Fitting a minibinder to a phage holin

This site on a phage holin poses a problem of mixed chemistry. Its helices present a long stretch of aliphatic and aromatic side chains alongside acidic and basic ones, so a binder has to cover an oily surface while accommodating charges of both signs.

The target sequence: MWDITANIISVLLPLLTAFAGWAAAKLRTSGKRDRALEAGVKMMLRERIIDLGMHYIDRQEIPPFALETIKGMHAAYIELGDGDRSVSIIVERCKNLPIVNGG

The starting minibinder, 81 residues long: SKLESLKRLKASAEEAIELPKAFMKSTLEELKNADDEEDIAELKEDYKELEGFLKKFEEVVEELEEEIEAEEEAEAEEAAQ

Predicted structure:
């Protein structure tokens, strides 16, 4: 059981999702695109989705807040451009995990 | 290990901090050239939101540092038994 890690993840992941969503919206609606900022946001989202997704896949169960966070980060990732097959596979696997409380 | 997981999370949070900072720098550059009052107000609001994100990420890093120190102390006590 990862009580302390789960608590920190429960704060960090919504924060990452909120920032990524904000950044994606600003980059998409701006008439001026900064390619370095876009690449940075995409890399952060990719890394976080894979790391978080593999964590819950290894546990073979996922709490609702984590699943919603993964889905939200994935939506922002897709909004920024081309999808990544590795990311999509991990997100789909997480959607198929048993949902549990806590965590 | 728990310590290894905490250090990985801290590294991720520290990397994430650089993104709001980069956006803030970009926002300041846009403000230098903005001449429309609505554009200036929007850019100032963006900067304020970015300051909020940066502060929250910094708080997460500080919390992780505290947890890492606590875990290192706990592991040292276990090793001494």
């Amino acid at each position: 059981m990862w009580d302390i890690t789960a608590n920190i993840i429960s704060v960090l992941l919504p924060l990452l999702t909120a920032f990524a969503g904000w950044a994606a919206a600003k980059l998409r609606t701006s008439g001026k695109r900064d390619r370095a900022l876009e690449a940075g946001v995409k890399m952060m989202l990719r890394e976080r989705i894979i790391d978080l997704g593999m964590h819950y896949i290894d546990r073979q169960e996922i709490p609702p807040f984590a699943l919603e966070t993964i889905k939200g980060m994935h939506a922002a990732y897709i909004e920024l451009g081309d999808g990544d097959r590795s990311v999509s596979i991990i997100v789909e696997r997480c959607k198929n995990l048993p949902i549990v409380n806590g965590g | 290990s728990k310590l290894e997981s905490l250090k990985r999370l801290k590294a991720s949070a520290e990397e994430a901090i650089e993104l709001p900072k980069a956006f803030m720098k970009s926002t300041l550059e846009e403000l230098k050239n903005a001449d429309d009052e609505e554009d200036i107000a929007e850019l100032k609001e963006d900067y304020k939101e970015l300051e909020g994100f940066l502060k929250k990420f910094e708080e997460v890093v500080e919390e992780l540092e505290e947890e890492i120190e606590a875990e290192e102390e706990a592991e040292a006590e276990e090793a001494a038994q």

Every structure and binding outcome here comes from prediction, and none has been measured. A script chooses the mutations, and each mutant is built on and compared with the working design, meaning the best one so far.

Is the interaction with the target likely to be reinforced by E15Y?

Result: No, it is likely left much as it is. The binder's Glu15 sits near the target's Glu47, a like charge. Tyrosine removes that pairing and rests against target Met44 and Arg48, but these contacts do not explain why no gain follows. Glutamate stays.

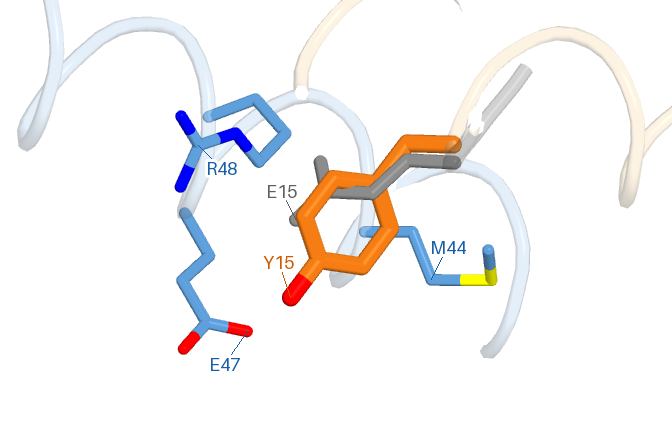
E15Y beside target Met44, Glu47 and Arg48, with the old binder laid onto the new pose, the old side chain gray, the new one orange and target residues blue. Dashes in these pictures mark polar contacts in a single prediction; some don't hold up in repeat predictions, and the text doesn't count them.

Suppose S5F were present. Would this become a poorer binder?

Result: No, it is predicted to be a better one. Ser5, early in the binder's first helix, has no steady partner, whereas phenylalanine reaches target Ile9 and His55. The ring probably buries surface that serine is too small to cover. S5F joins the working design.

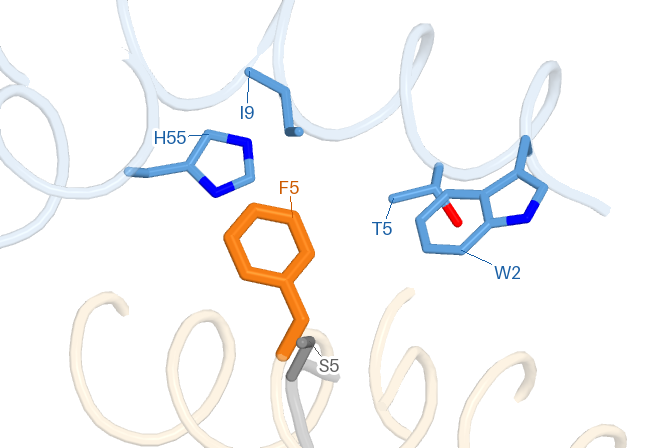
S5F with target Trp2, Thr5, Ile9 and His55.

Does P20I cost us anything in binding?

Result: No, it gains predicted binding. Both residues lie against target Phe19, so no new partner accounts for the gain. Isoleucine may fit the ring better, or may steady the first helix by restoring the backbone hydrogen bond that proline cannot donate. P20I is carried forward.

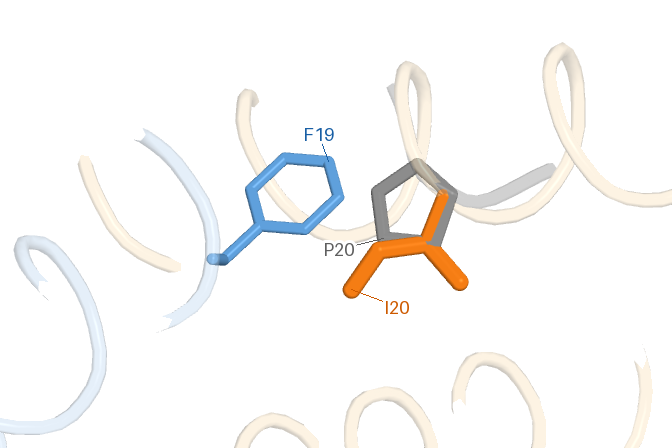
P20I next to target Phe19.

Is the L64E mutant expected to keep, gain or lose binding?

Result: It is likely to lose binding. Position 64, in the binder's second helix, touches target Ile8 either way. Holding a carboxylate against that hydrocarbon presumably carries a desolvation cost that leucine avoids. Leucine stays.

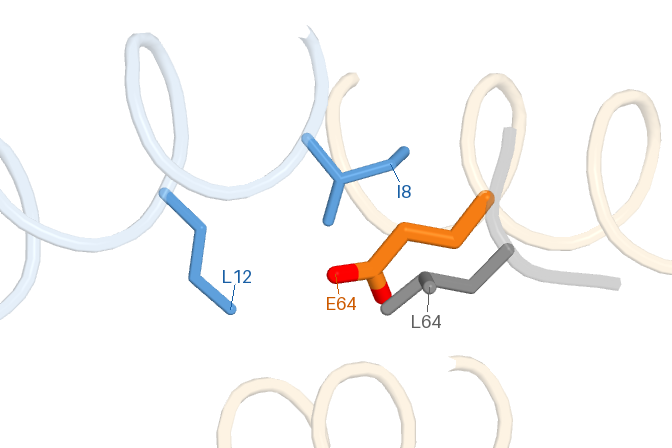
L64E with target Ile8 and Leu12.

Compared with the working design, does E29K/E30D/K56Q improve binding?

Result: No, computed binding is on a par. Binder position 29 has no steady contact before or after, and shortening Glu30 gives up only a faint brush with target Ser30 and Lys32. At binder position 56, glutamine leans on target Leu15 as lysine does. None of these mutations is kept.

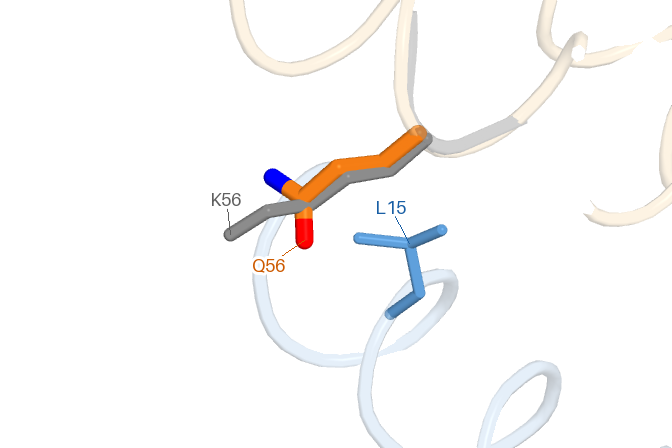
K56Q beside target Leu15.

Does the F5Y/S12T/F57L mutant bind more tightly than the working design?

Result: No, less tightly in the prediction. The binder's Phe57 spans target Leu12, Leu15, Leu16 and Phe19, but leucine retains only Leu15. Binder Tyr5 keeps target Ile9 and loses His55, while binder Thr12 preserves the hydrogen bond to target Arg48 and adds Leu16. The binder's Phe23 also slips off target Val41. Thinner hydrophobic coverage is a plausible cause, though no single mutation can be blamed.

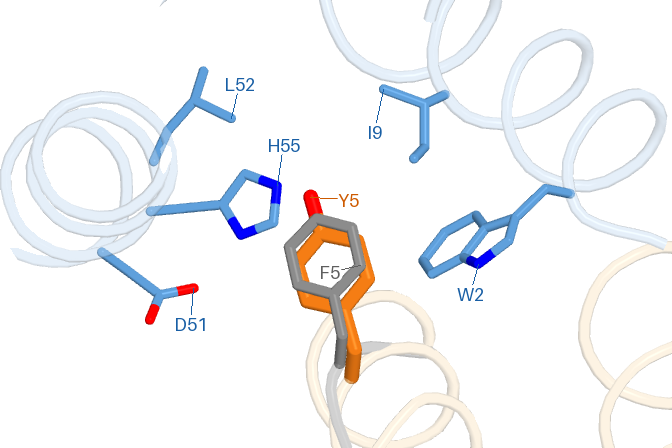
F5Y among target Trp2, Ile9, Asp51, Leu52 and His55.

Is F23L likely to reinforce the interaction?

Result: No, it likely undermines it severely. The binder's Phe23 nestles among target Phe19, Trp22, Ala23, Leu27, Leu37 and Val41, of which leucine reaches only Phe19 and Leu37. Both side chains are hydrophobic, so the ring's size and shape appear to be what matters. Phenylalanine stays.

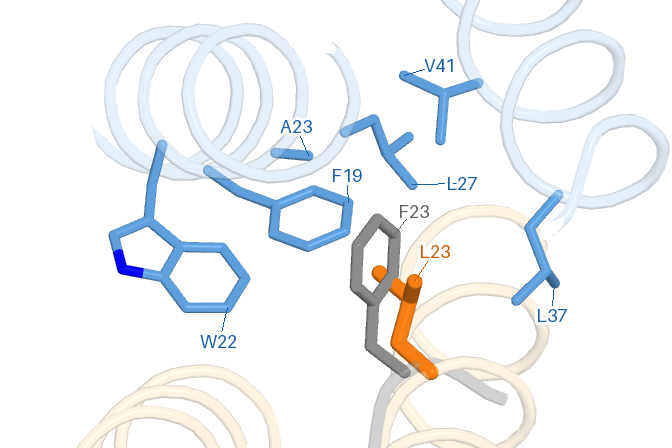
F23L among target Phe19, Trp22, Ala23, Leu27, Leu37 and Val41.

Suppose F5H/D46W/E49L were present. Would the binder be poorer?

Result: Yes, it is predicted to be far poorer. The mutations replace the ring on target Ile9 and His55, the aspartate that forms a salt bridge with target Lys26, and the glutamate that hydrogen-bonds to target Trp22. The mutant cannot be placed reliably on the target, so its new contacts are unknown.

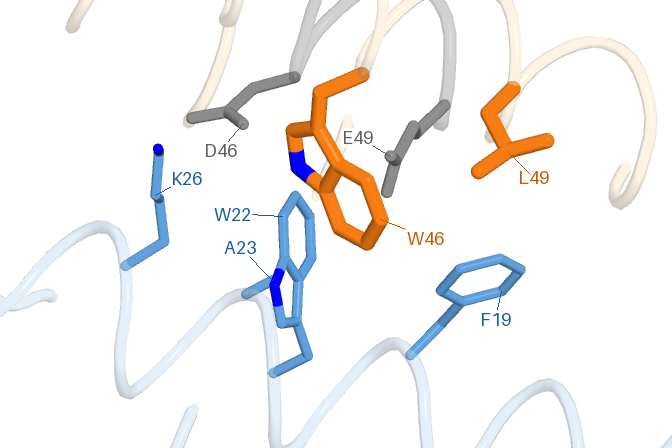
D46W/E49L with target Phe19, Trp22, Ala23 and Lys26.

Does K56Q alone cost us any binding?

Result: No, predicted binding holds. Lysine and glutamine both contact target Leu15, probably through their methylene groups, which would make the charge at the tip unimportant. The working design keeps lysine.

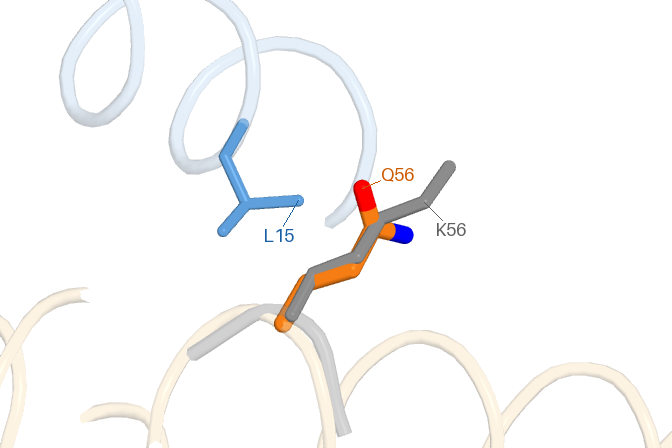
K56Q against target Leu15.

Should we expect S12A/E15Q/E49D to keep, gain or lose binding?

Result: It is likely to gain binding. Binder Gln15 replaces the like-charge pairing with hydrogen bonds to target Glu47 and Arg48, and also touches target Met44. An amide both donates and accepts hydrogen bonds, which may suit these oppositely charged neighbours. Binder Ala12 gives up serine's hydrogen bond to target Arg48 but still rests on it, and binder Asp49 keeps both the packing and the hydrogen bond with target Trp22. The credit belongs to the set, and all three enter the working design.

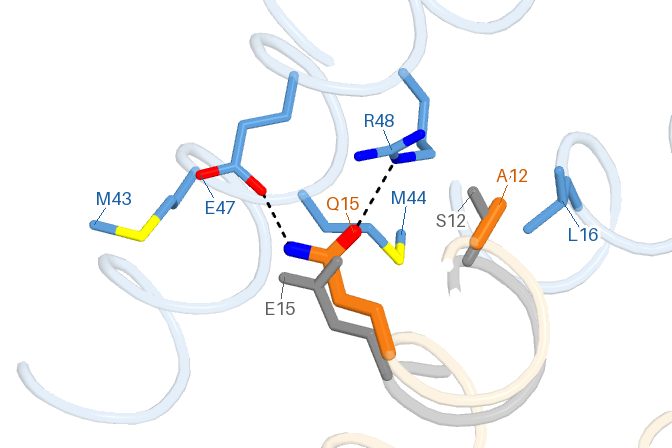
S12A/E15Q with target Leu16, Met43, Met44, Glu47 and Arg48.

Against this working design, does F5N/R8A/Q15R improve binding?

Result: No, computed binding declines sharply. Binder Asn5 lets go of target Ile9 and His55, and R8A removes a salt bridge to target Asp51. Binder Arg15 pairs with target Glu47 but brings its positive charge close to target Arg48. The binder's Glu63 also loses target Ile8. Any of these changes could contribute, and the mutant is dropped.

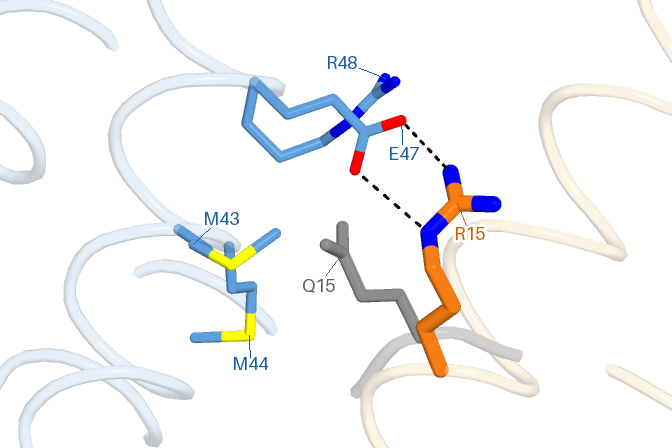
Q15R near target Met43, Met44, Glu47 and Arg48.

Does A13L/I20Q/D46T bind more tightly than the working design?

Result: No, it is predicted to bind far less tightly. Binder Leu13 makes firmer contact with target Leu12, but I20Q puts a polar group against target Phe19, and D46T trades the salt bridge with target Lys26 for a hydrogen bond. The binder's Glu42 loses its own bridge to that lysine, and its Phe23 and Phe57 lose target Phe19 and Leu12, respectively. The disturbance seems to spread across both binder helices.

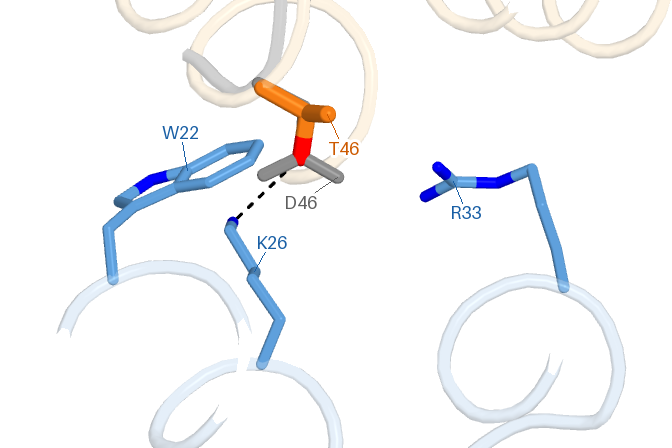
D46T with target Trp22, Lys26 and Arg33, the old binder laid onto the new pose.

Is the interaction likely to be reinforced by L6F/F23L/S26A?

Result: No, it is likely much weakened. Binder position 6 still touches target Thr5, and binder position 26 still only grazes the target. Leucine at 23 again holds just target Phe19 and Leu37. Since F23L causes a large predicted loss alone, it is the probable culprit here.

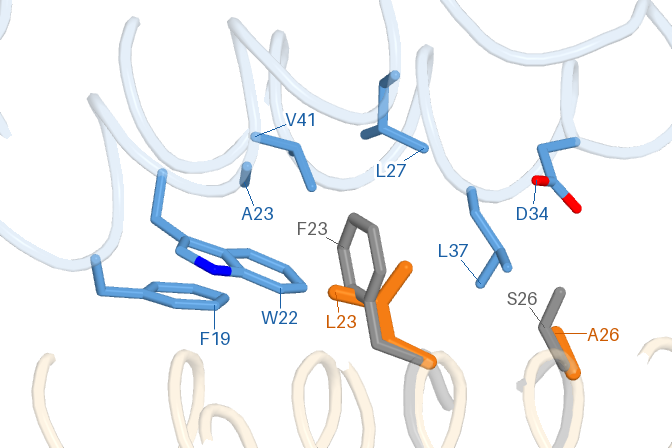
F23L/S26A with target Phe19, Trp22, Ala23, Leu27, Asp34, Leu37 and Val41.

Suppose K56Q were added now that S12A/E15Q/E49D is in place. Would the binder be poorer?

Result: No, it is predicted to be about as good as before. The contact with target Leu15 persists, and a new hydrogen bond from binder Lys2 to target Thr5 brings no evident benefit. The mutation is left out.

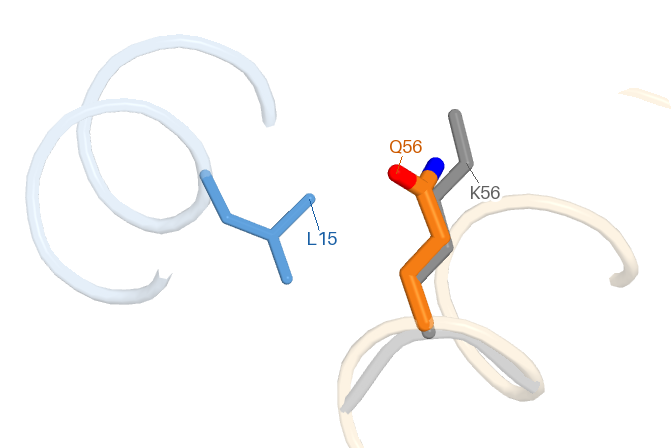
K56Q alongside target Leu15.

Does F5L/E30D/D49E cost us anything?

Result: Yes, some predicted binding is lost. Binder Leu5 touches target Thr5 instead of Ile9 and His55. Binder Glu49 lies on target Trp22, this time without a hydrogen bond, and binder Glu67 loses target Ile8. A new salt bridge from binder Asp30 to target Lys32 apparently fails to compensate.

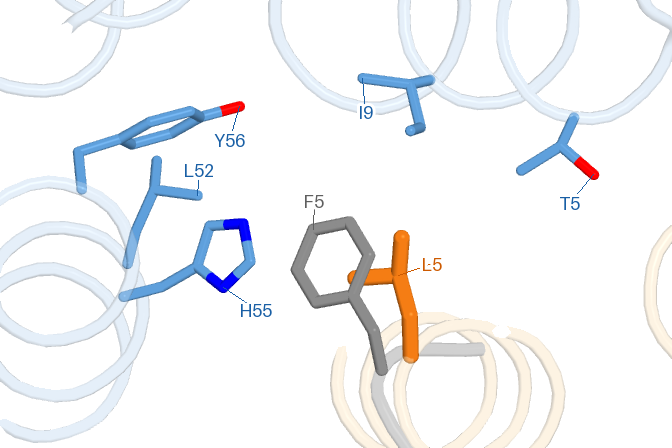
F5L with target Thr5, Ile9, Leu52, His55 and Tyr56.

Is E30D by itself expected to keep, gain or lose binding?

Result: It is likely to keep it. Aspartate turns a glancing contact with target Lys32 into a salt bridge, perhaps too exposed to water to add much. This suggests that the previous loss comes from F5L, D49E or both. E30D is not adopted.

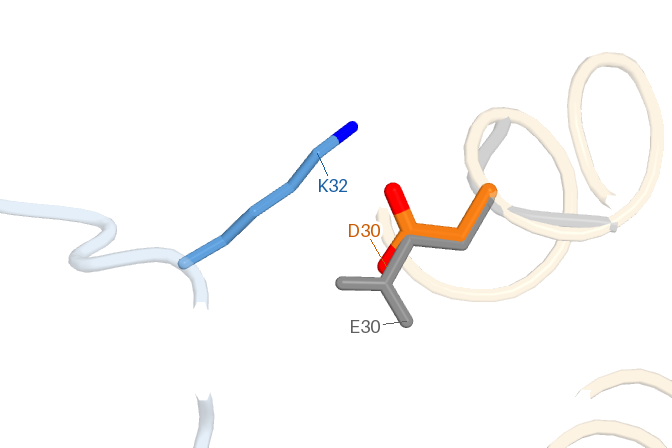
E30D beside target Lys32.

Compared with the working design, does A12N/A22M/D49V improve binding?

Result: No, modelled binding falls steeply. Binder Asn12 gains a hydrogen bond to target Arg48, and binder Met22 settles onto target Leu37. However, valine at 49 cannot hydrogen-bond to target Trp22, and binder Gln15 loses target Met44. These losses may outweigh the additions, though the mutations cannot be judged separately.

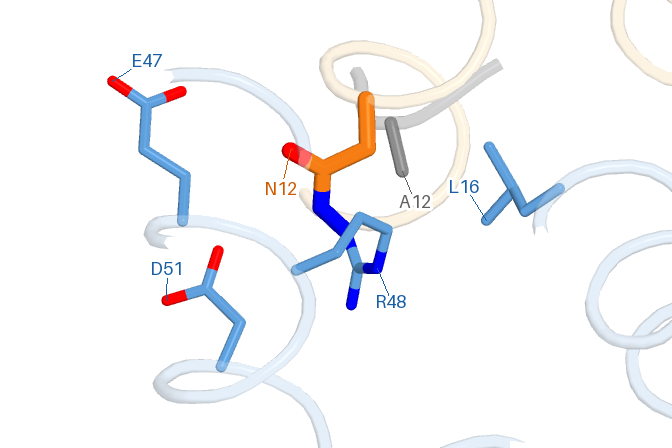
A12N with target Leu16, Glu47, Arg48 and Asp51.

The best design overall carries S5F/S12A/E15Q/P20I/E49D. It is predicted to bind far better than the starting design, and its interface is modelled with confidence.

Its sequence: SKLEFLKRLKAAAEQAIELIKAFMKSTLEELKNADDEEDIAELKEDYKDLEGFLKKFEEVVEELEEEIEAEEEAEAEEAAQ

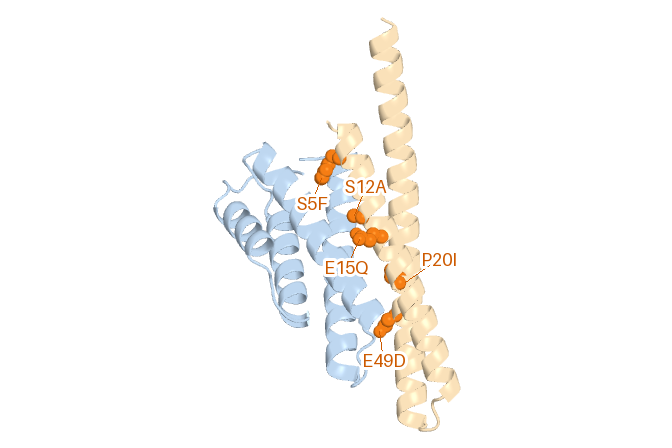
The final complex, with the target pale blue, the binder pale orange and the side chains changed from the start as orange spheres.

Above all, the predictions favor broad hydrophobic coverage of this target. On the binder's first helix, that means Phe23 in the cluster around target Phe19 and Trp22, Leu19 and Ile20 nearby, and Phe5 reaching target Ile9 and His55. On its second helix, Phe53, Phe57 and Leu64 follow the target's oily stripe, although only Leu64 among them is tested alone.

The favored polar residues, on evidence from combined mutations, are binder Gln15 between target Glu47 and Arg48, a small binder Ala12, binder Arg8 opposite target Asp51, binder Asp46 opposite target Lys26, and binder Asp49 accepting a hydrogen bond from target Trp22. Binder positions 29, 30 and 56 tolerate the changes tried. The predictions argue against shrinking the binder's Phe23, putting an acid at 64 or leaving proline at 20, and they suggest that an extra salt bridge need not improve binding.